Nanobody variants against a non-heme iron oxygenase ferredoxin subunit

Target, the ferredoxin subunit of a non-heme iron oxygenase: MGWIKVCDEKTLKNGDLLEYDHGEMKILITKIKDKIFATGRICTHAYADLSTGFLNEEEKTITCPLHMSAFNLENGVPQNAPAELPLKTYNTKIEDKSLYVLIN

Starting binder, a 118-residue nanobody (VHH): EVQLVESGGGLVQPGRSLTLSCAASGFTSPPEMMGWYRQAPGKQRELVAAIFLEGIIYADSVKGRFTISRDNAKNSIYLQMNSLRPEDTALYYCAAPDKSGRIVTQYWGQGTQVTVSS

Structure prediction before any mutation:
């Protein structure tokens, strides 16, 4: 268990997506209205990379580019078929002007 | 510089049609997906339609009335809006992602106003 530095906080602006790899873990990091969300980056249905998907800031969702399942970024839950399994979520923090993700 | 420029908005009577256009320029590569959003006064911005790799999604409120299309040669998307209603009144935005290194930035146009009023 440990907090891992991802980037400087200024690197990620509101509405941006960040592709973050930690070993084999592929993580999507997003910033919406100054809140940071971290989820699995691979769609749970057809395994597309969600960083190429469509971010809906108002609904706090990311939509998979292949089969258009949207995932809630706060809890990872798919909002519509065909995806049925949630994305993993990760705790984040900003400390000393750096963004961290909690990896277990 | 990445830019998205909307056009085609205006004032129309209920039941009429409008076509919105969005021209994309300055992207690292042509965006694989683009979308239309709208924001009515006092409401949150909502997805209207998006065109993806293998499909199109519409908001329930516009299905059967609106059609999104894409011209890859012109790097543009369009929104054909038929049977317009007063509740379609909003500022319509085009949006698309662009990847630079490991950062994917959502770019937005300035918006084009659609007003449906008798």
């Amino acid at each position: 268990m440990g907090w891992i530095k991802v980037c400087d906080e200024k690197t990620l602006k509101n509405g941006d997506l960040l592709e973050y790899d930690h070993g084999e873990m592929k993580i999507l990091i997003t910033k919406i209205k100054d809140k940071i969300f971290a989820t699995g980056r691979i769609c749970t249905h057809a395994y597309a990379d969600l960083s190429t998907g469509f971010l809906n800031e108002e609904e706090k969702t990311i939509t998979c580019p292949l089969h258009m399942s949207a995932f809630n970024l706060e809890n990872g839950v798919p909002q519509n078929a065909p995806a049925e399994l949630p994305l993993k979520t990760y705790n984040t923090k900003i400390e000393d002007k750096s963004l961290y993700v909690l990896i277990n | 510089e990445v830019q998205l420029v909307e056009s085609g908005g205006g004032l129309v009577q209920p039941g009429r049609s409008l076509t919105l256009s969005c021209a994309a320029s300055g992207f690292t590569s042509p965006p694989e997906m683009m979308g239309w959003y709208r924001q009515a006064p006092g409401k949150q911005r909502e997805l209207v339609a998006a065109i993806f790799l293998e499909g199109i999604i519409y908001a329930d409120s516009v299905k059967g009335r609106f059609t999104i299309s894409r011209d890859n040669a012109k790097n543009s998307i369009y929104l054909q809006m038929n049977s317009l209603r007063p509740e379609d009144t909003a500022l319509y935005y085009c949006a698309a992602p662009d990847k630079s290194g490991r950062i994917v930035t959502q770019y937005w146009g300035q918006g084009t106003q659609v007003t449906v009023s008798s």

In the starting model, the binder's CDR3 loop lay along a target strand, with backbone hydrogen bonds from R102 to target E19 and from V104 to target L17. Nearby, binder K99 formed a salt bridge with target E19, I103 rested on target T11, D16 and L18, and T105 hydrogen-bonded to target D16. Elsewhere, binder Y37 met target F54 on a strand, while binder M33 and F52 met target P65 in a loop. Numbering is sequential along each chain and follows no antibody scheme. All structures were predicted, and every binding outcome was computed from them rather than measured. Each mutant was made from, and compared with, the best design so far, called the working design.

(1) With Q to L at position 106 engineered into the binder, the target was predicted to find it a looser partner. Q106, in CDR3, had only grazed target G53. The mutant could not be placed reliably on the target, so its contacts offered no explanation.

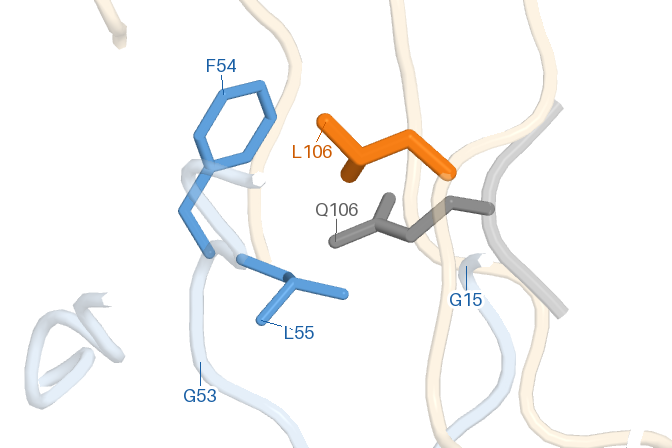
Q to L at position 106, overlaid on the earlier pose, with the old side chain gray, the new one orange, and target G15, G53, F54 and L55 blue. Only one of the repeated predictions is pictured each time, with dashes for its possible hydrogen bonds; the text goes by what most predictions agree on, which may be fewer bonds.

(2) Incorporating Q to W at position 106 was predicted to reduce affinity. A bulky indole replaced the amide that had brushed target G53, and again no dependable binding geometry emerged. Neither hydrophobic replacement suited this background, for reasons that remained unclear.

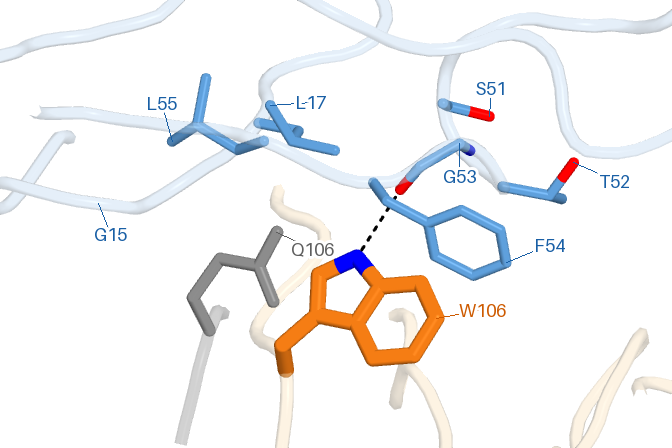
Q to W at position 106, with target G15, L17 and S51 through L55.

(3) The mutant carrying G to F at position 55 and T to V at position 105 was expected to bind more weakly than the working design. G55, in CDR2, had no persistent target contact, whereas T105 had hydrogen-bonded to target D16. Valine resembles threonine in shape but lacks its hydroxyl, a plausible cost. However, the mutant's pose was uncertain, and the two swaps could not be separated.

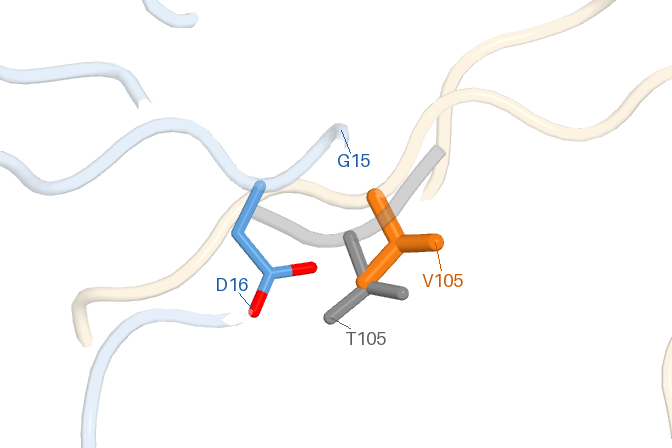
T to V at position 105, with target G15 and D16.

(4) T to N at position 105 made the binder a looser predicted partner. Asparagine can form hydrogen bonds, but its reach and geometry differ from those of threonine. Although no trustworthy complex was obtained, the result suggested that polarity alone was insufficient beside target D16.

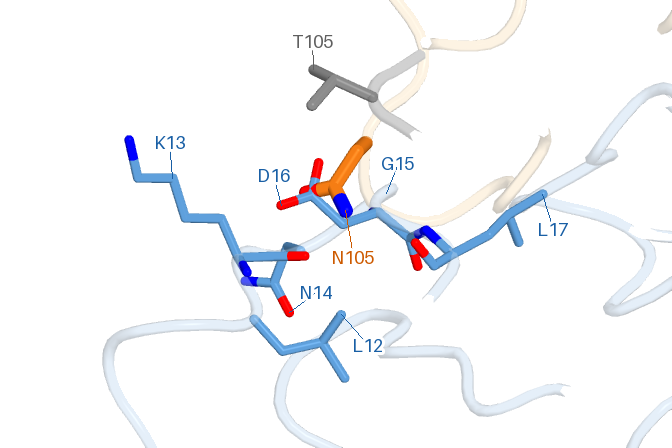
T to N at position 105, overlaid on the earlier pose, with target L12 through L17.

(5) Incorporating K to E at position 99 lowered the computed affinity. The lysine had formed a salt bridge with target E19, and the mutant had no well-defined placement. Reversing the charge probably turned an attraction into repulsion between carboxylates.

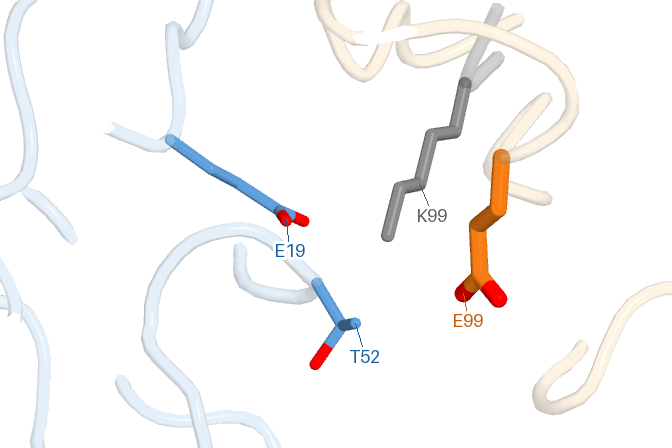
K to E at position 99, with target E19 and T52.

(6) The mutant with V to A at position 104 was expected to hold the target more weakly than the working design. V104 had paired with the backbone of target L17 and rested against target S51; the alanine's contacts could not be assigned. Alanine retains the backbone groups, so the loss may have reflected reduced packing or a weaker preference for an extended strand.

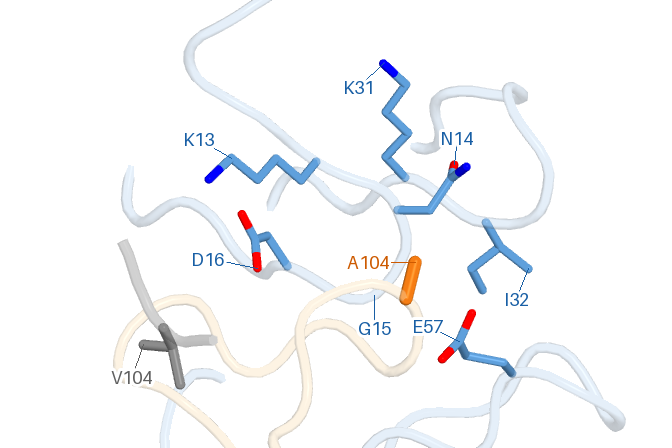
V to A at position 104, overlaid on the earlier pose, with target K13 through D16, K31, I32 and E57.

(7) With V to E at position 104, the target was predicted to find the binder a looser partner. No reliable pose showed what became of the contacts with target L17 and S51. Alanine and glutamate both lack valine's hydrophobic, β-branched shape, which may have supported the strand pairing.

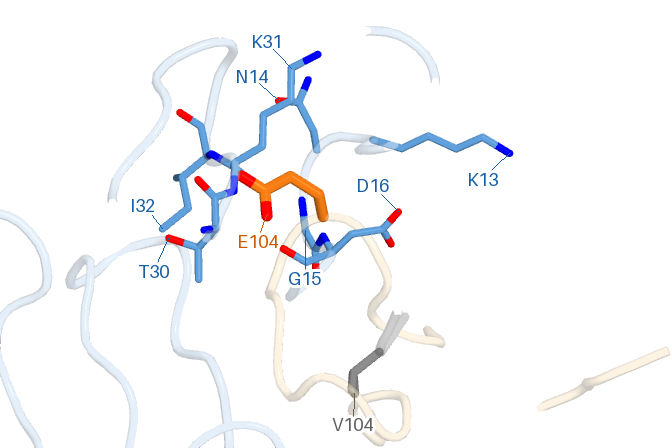
V to E at position 104, overlaid on the earlier pose, with target K13 through D16 and T30 through I32.

(8) Introducing I to N at position 103 reduced the modelled affinity. Isoleucine had covered target T11, D16 and L18. The mutant's docking was uncertain, but a polar amide was presumably a poor match for the nonpolar side chain of target L18. The starting sequence remained the working design.

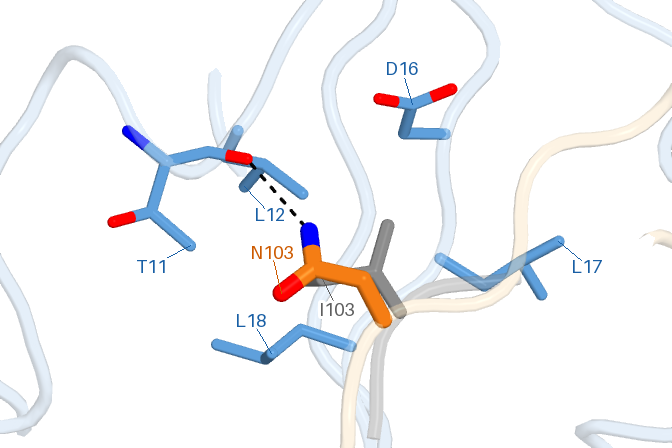
I to N at position 103, with target T11, L12, D16, L17 and L18.

(9) The mutant with G to E at position 35 was expected to bind far more tightly than the working design. This CDR1 glycine had made no lasting contact, whereas glutamate lay against target F54. Binder L47 and A50 also gained contact with that ring, and binder Q44, in the framework, reached target E58. Glutamate's methylene groups can pack against an aromatic ring, so the swap probably filled a gap and helped seat this face of the nanobody. It was carried forward.

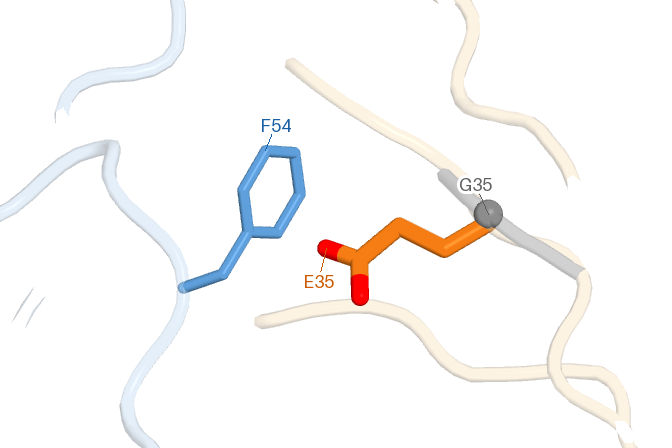
G to E at position 35, with the earlier binder overlaid on the new pose beside target F54.

(10) With M to S at position 33 and F to L at position 52, the binder became a tighter predicted partner. M33, which by then rested on target F54, gave way to a serine with no stable contact. In CDR2, F52 had only skimmed target P65, but leucine engaged both F54 and P65. Binder E54 also gained contact with target L66. The smaller serine may have made room for leucine at the ring, although neither swap was tested alone. Both entered the working design.

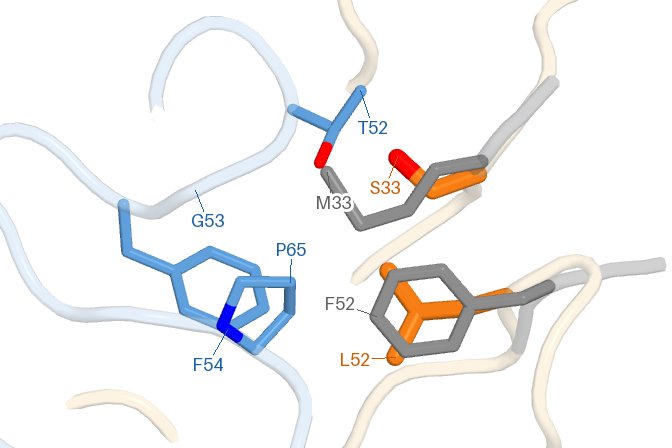
F to L at position 52 and M to S at position 33, with target T52, G53, F54 and P65.

(11) Incorporating G to I at position 55 and I to S at position 57 was predicted to reduce affinity. I57, in CDR2, had spanned target F54, P65 and M68. Serine kept the M68 contact and hydrogen-bonded to the P65 backbone, but left F54. The new I55 met target L66 and binder L47 reached target M68, while binder L52 lost target F54 and binder E54 lost target L66. The added contacts apparently did not repay the lost packing.

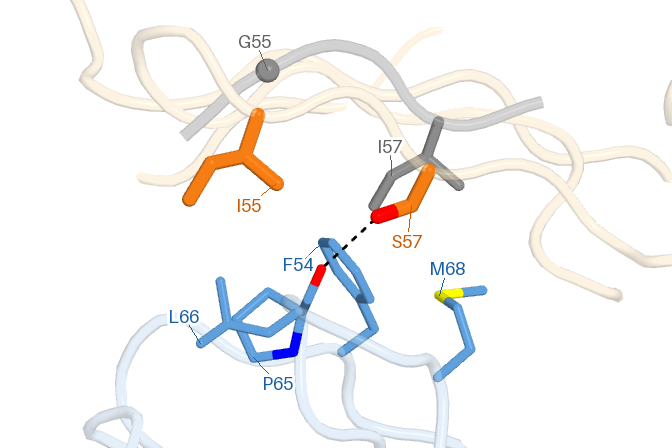
I to S at position 57 and G to I at position 55, with target F54, P65, L66 and M68.

(12) The mutant with I to S at position 57 alone was expected to bind more weakly than the working design. Serine again bonded to the backbone of target P65 and touched target M68, and binder Q44 lost a hydrogen bond to target E59. Isolating this swap suggested that hydrophobic coverage of target F54 and P65 was worth more than a new hydrogen bond, which must compete with water.

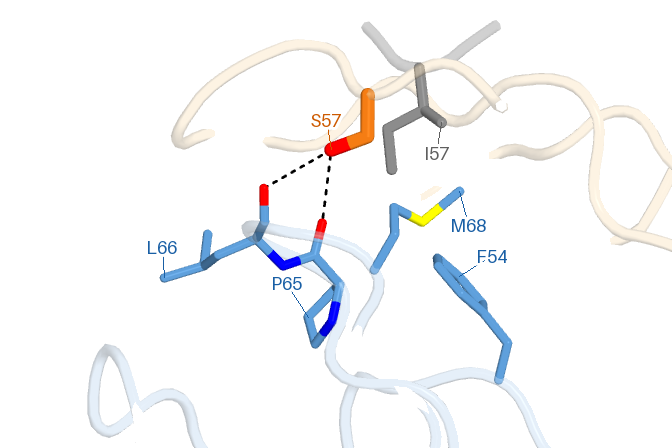
I to S at position 57, with target F54, P65, L66 and M68.

(13) With L to Y at position 52 and I to S at position 57, the target was predicted to find the binder a far looser partner. Tyrosine lay on target P65 and L66 instead of F54 and P65, and serine behaved as before. Binder L47 gained target M68, but binder Q44 lost its hydrogen bond to target E59, and binder E54 left target L66. The penalty exceeded that of serine alone, perhaps because both swapped positions had withdrawn from target F54.

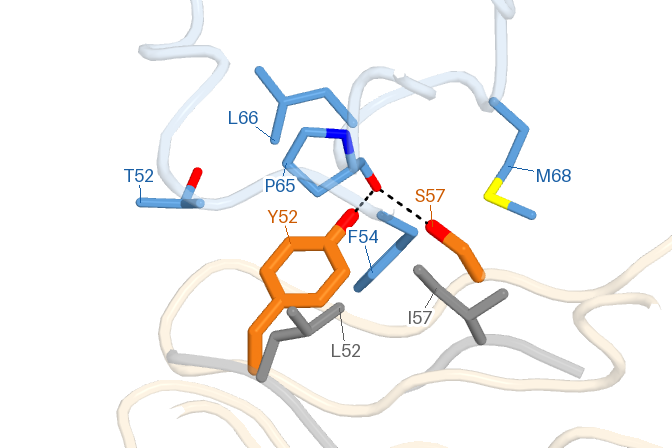
I to S at position 57 and L to Y at position 52, with target T52, F54, P65, L66 and M68.

(14) Incorporating E to G at position 35 greatly reduced the predicted affinity. The reversion removed this position's packing against target F54, and the binder shifted. Binder Q44 lost target E58 and E59, while I57 gained target L66 and V104 gained target E19 and S51. This mirrored mutant 9 and supported a role for E35 in seating the whole interface.

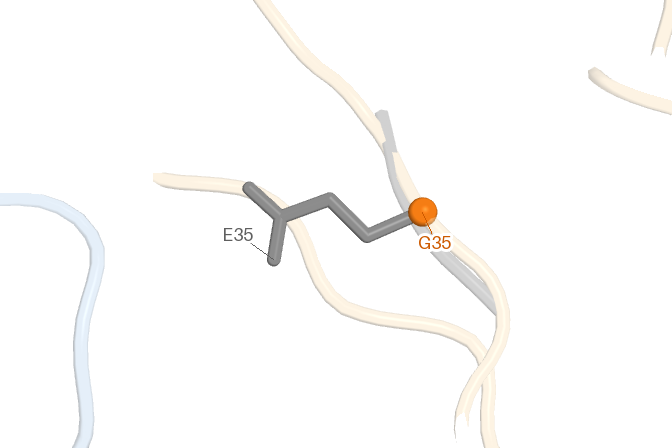
E to G at position 35, with the earlier binder overlaid on the new pose.

(15) The mutant with Q to L at position 106 was expected to bind about as tightly as the working design. Neither side chain consistently touched the target, although binder Q44 lost its packing against target E59. The same swap had been unfavorable in mutant 1, so the remodelled interface may have been more tolerant. It was not retained.

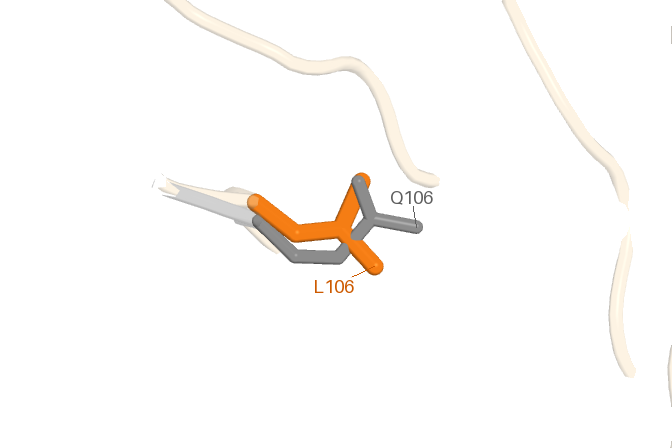
Q to L at position 106 of the binder.

(16) With D to S at position 98, the target was predicted to find the binder a tighter partner. Neither residue at this CDR3 position held a target contact, and the only contact change was that binder L52 left target P65, which did not explain the gain. Removing a negative charge from a loop that bound near acidic target D16 and E19 was one possible cause. The swap was carried forward.

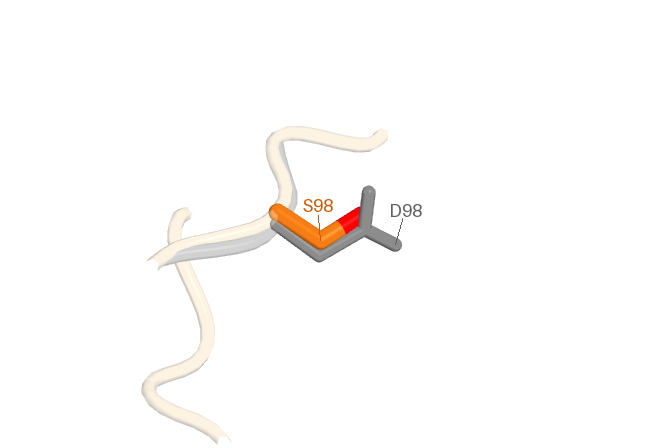
D to S at position 98 of the binder.

(17) Incorporating I to V at position 103 left the computed affinity essentially unchanged. The shorter valine kept target D16 but lost T11 and L18, while binder R102 gained contact with target L18 and may have compensated. Together with mutant 8, this suggested that branched, nonpolar character mattered more than length. The working design kept isoleucine.

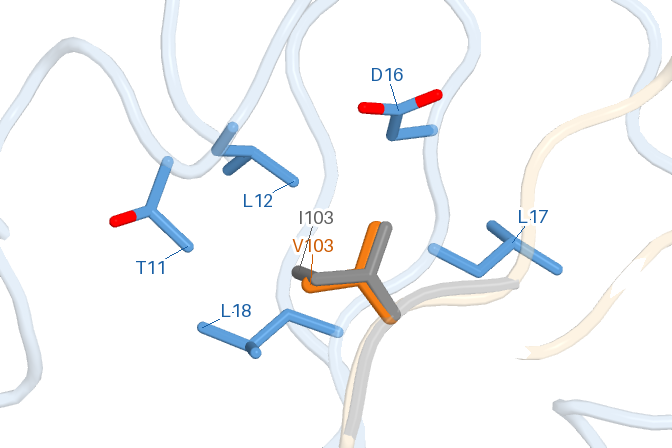
I to V at position 103, with target T11, L12, D16, L17 and L18.

(18) The mutant with A to F at position 50 and I to M at position 57 was expected to bind more weakly than the working design. In CDR2, A50 had touched only target F54, whereas phenylalanine also reached P65 and M68. Methionine gave up isoleucine's packing on that patch and merely brushed target P65, L66 and M68. The large ring may have displaced its neighbor, but neither swap could be blamed individually.

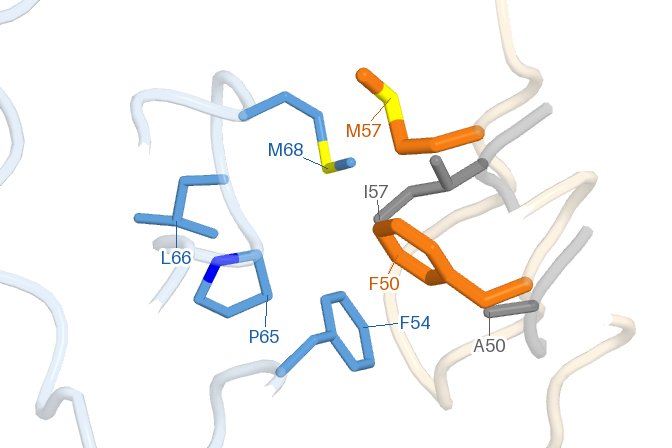
I to M at position 57 and A to F at position 50, with target F54, P65, L66 and M68.

(19) L to Y at position 52 made the binder a looser predicted partner. Leucine had rested on target F54; tyrosine kept that contact, added target P65 and hydrogen-bonded to the backbone of target T52. The contacts therefore did not explain the loss. A rigid aromatic ring may have fitted less comfortably than leucine, consistent with mutants 10 and 13.

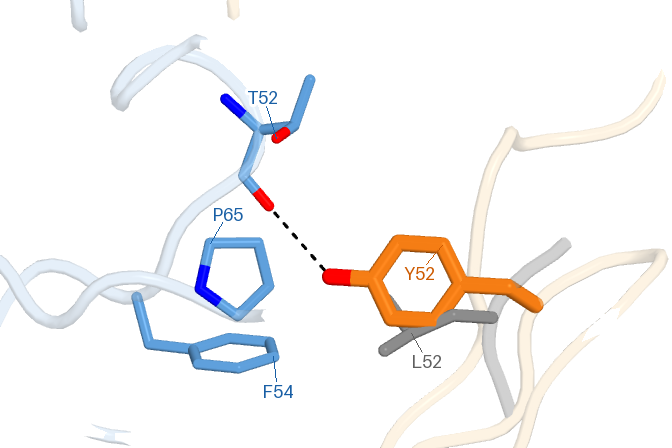
L to Y at position 52, with target T52, F54 and P65.

The best design overall was mutant 16, which combined M to S at position 33, G to E at position 35, F to L at position 52 and D to S at position 98. Its interface was modelled with confidence, and it was predicted to bind far more tightly than the starting binder.

Final sequence: EVQLVESGGGLVQPGRSLTLSCAASGFTSPPESMEWYRQAPGKQRELVAAILLEGIIYADSVKGRFTISRDNAKNSIYLQMNSLRPEDTALYYCAAPSKSGRIVTQYWGQGTQVTVSS

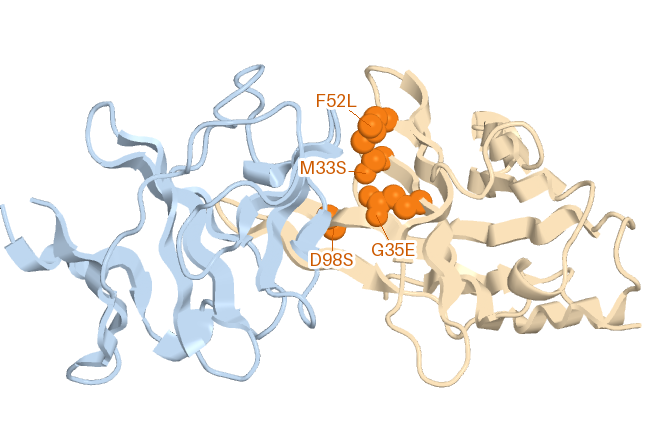
The final complex, with the target pale blue, the binder pale orange and side chains that differ from the start shown as orange spheres.

Overall, the predictions favored a binder that engaged two parts of this target. Along target D16 through E19, they favored CDR3 backbone pairing through R102 and V104, supported by a positive side chain at binder position 99, isoleucine or valine at 103, valine at 104 and threonine at 105. Around target F54, P65 and M68, they favored glutamate over glycine at binder position 35 most strongly, along with leucine at 52 (introduced with serine at 33) and isoleucine at 57. Binder L47 and A50 completed the packing around target F54, and binder Q44 met target E58 and E59. Serine was preferred to aspartate at binder position 98, despite making no steady contact.

The predictions argued against charge reversal at binder position 99, asparagine at 103 or 105, and alanine or glutamate at 104, although these were examined only in the starting background. They also disfavored tyrosine at 52, serine at 57, and phenylalanine at 50 combined with methionine at 57. On the target's hydrophobic patch, branched aliphatic side chains were predicted to serve better than added aromatic bulk or an extra hydrogen bond.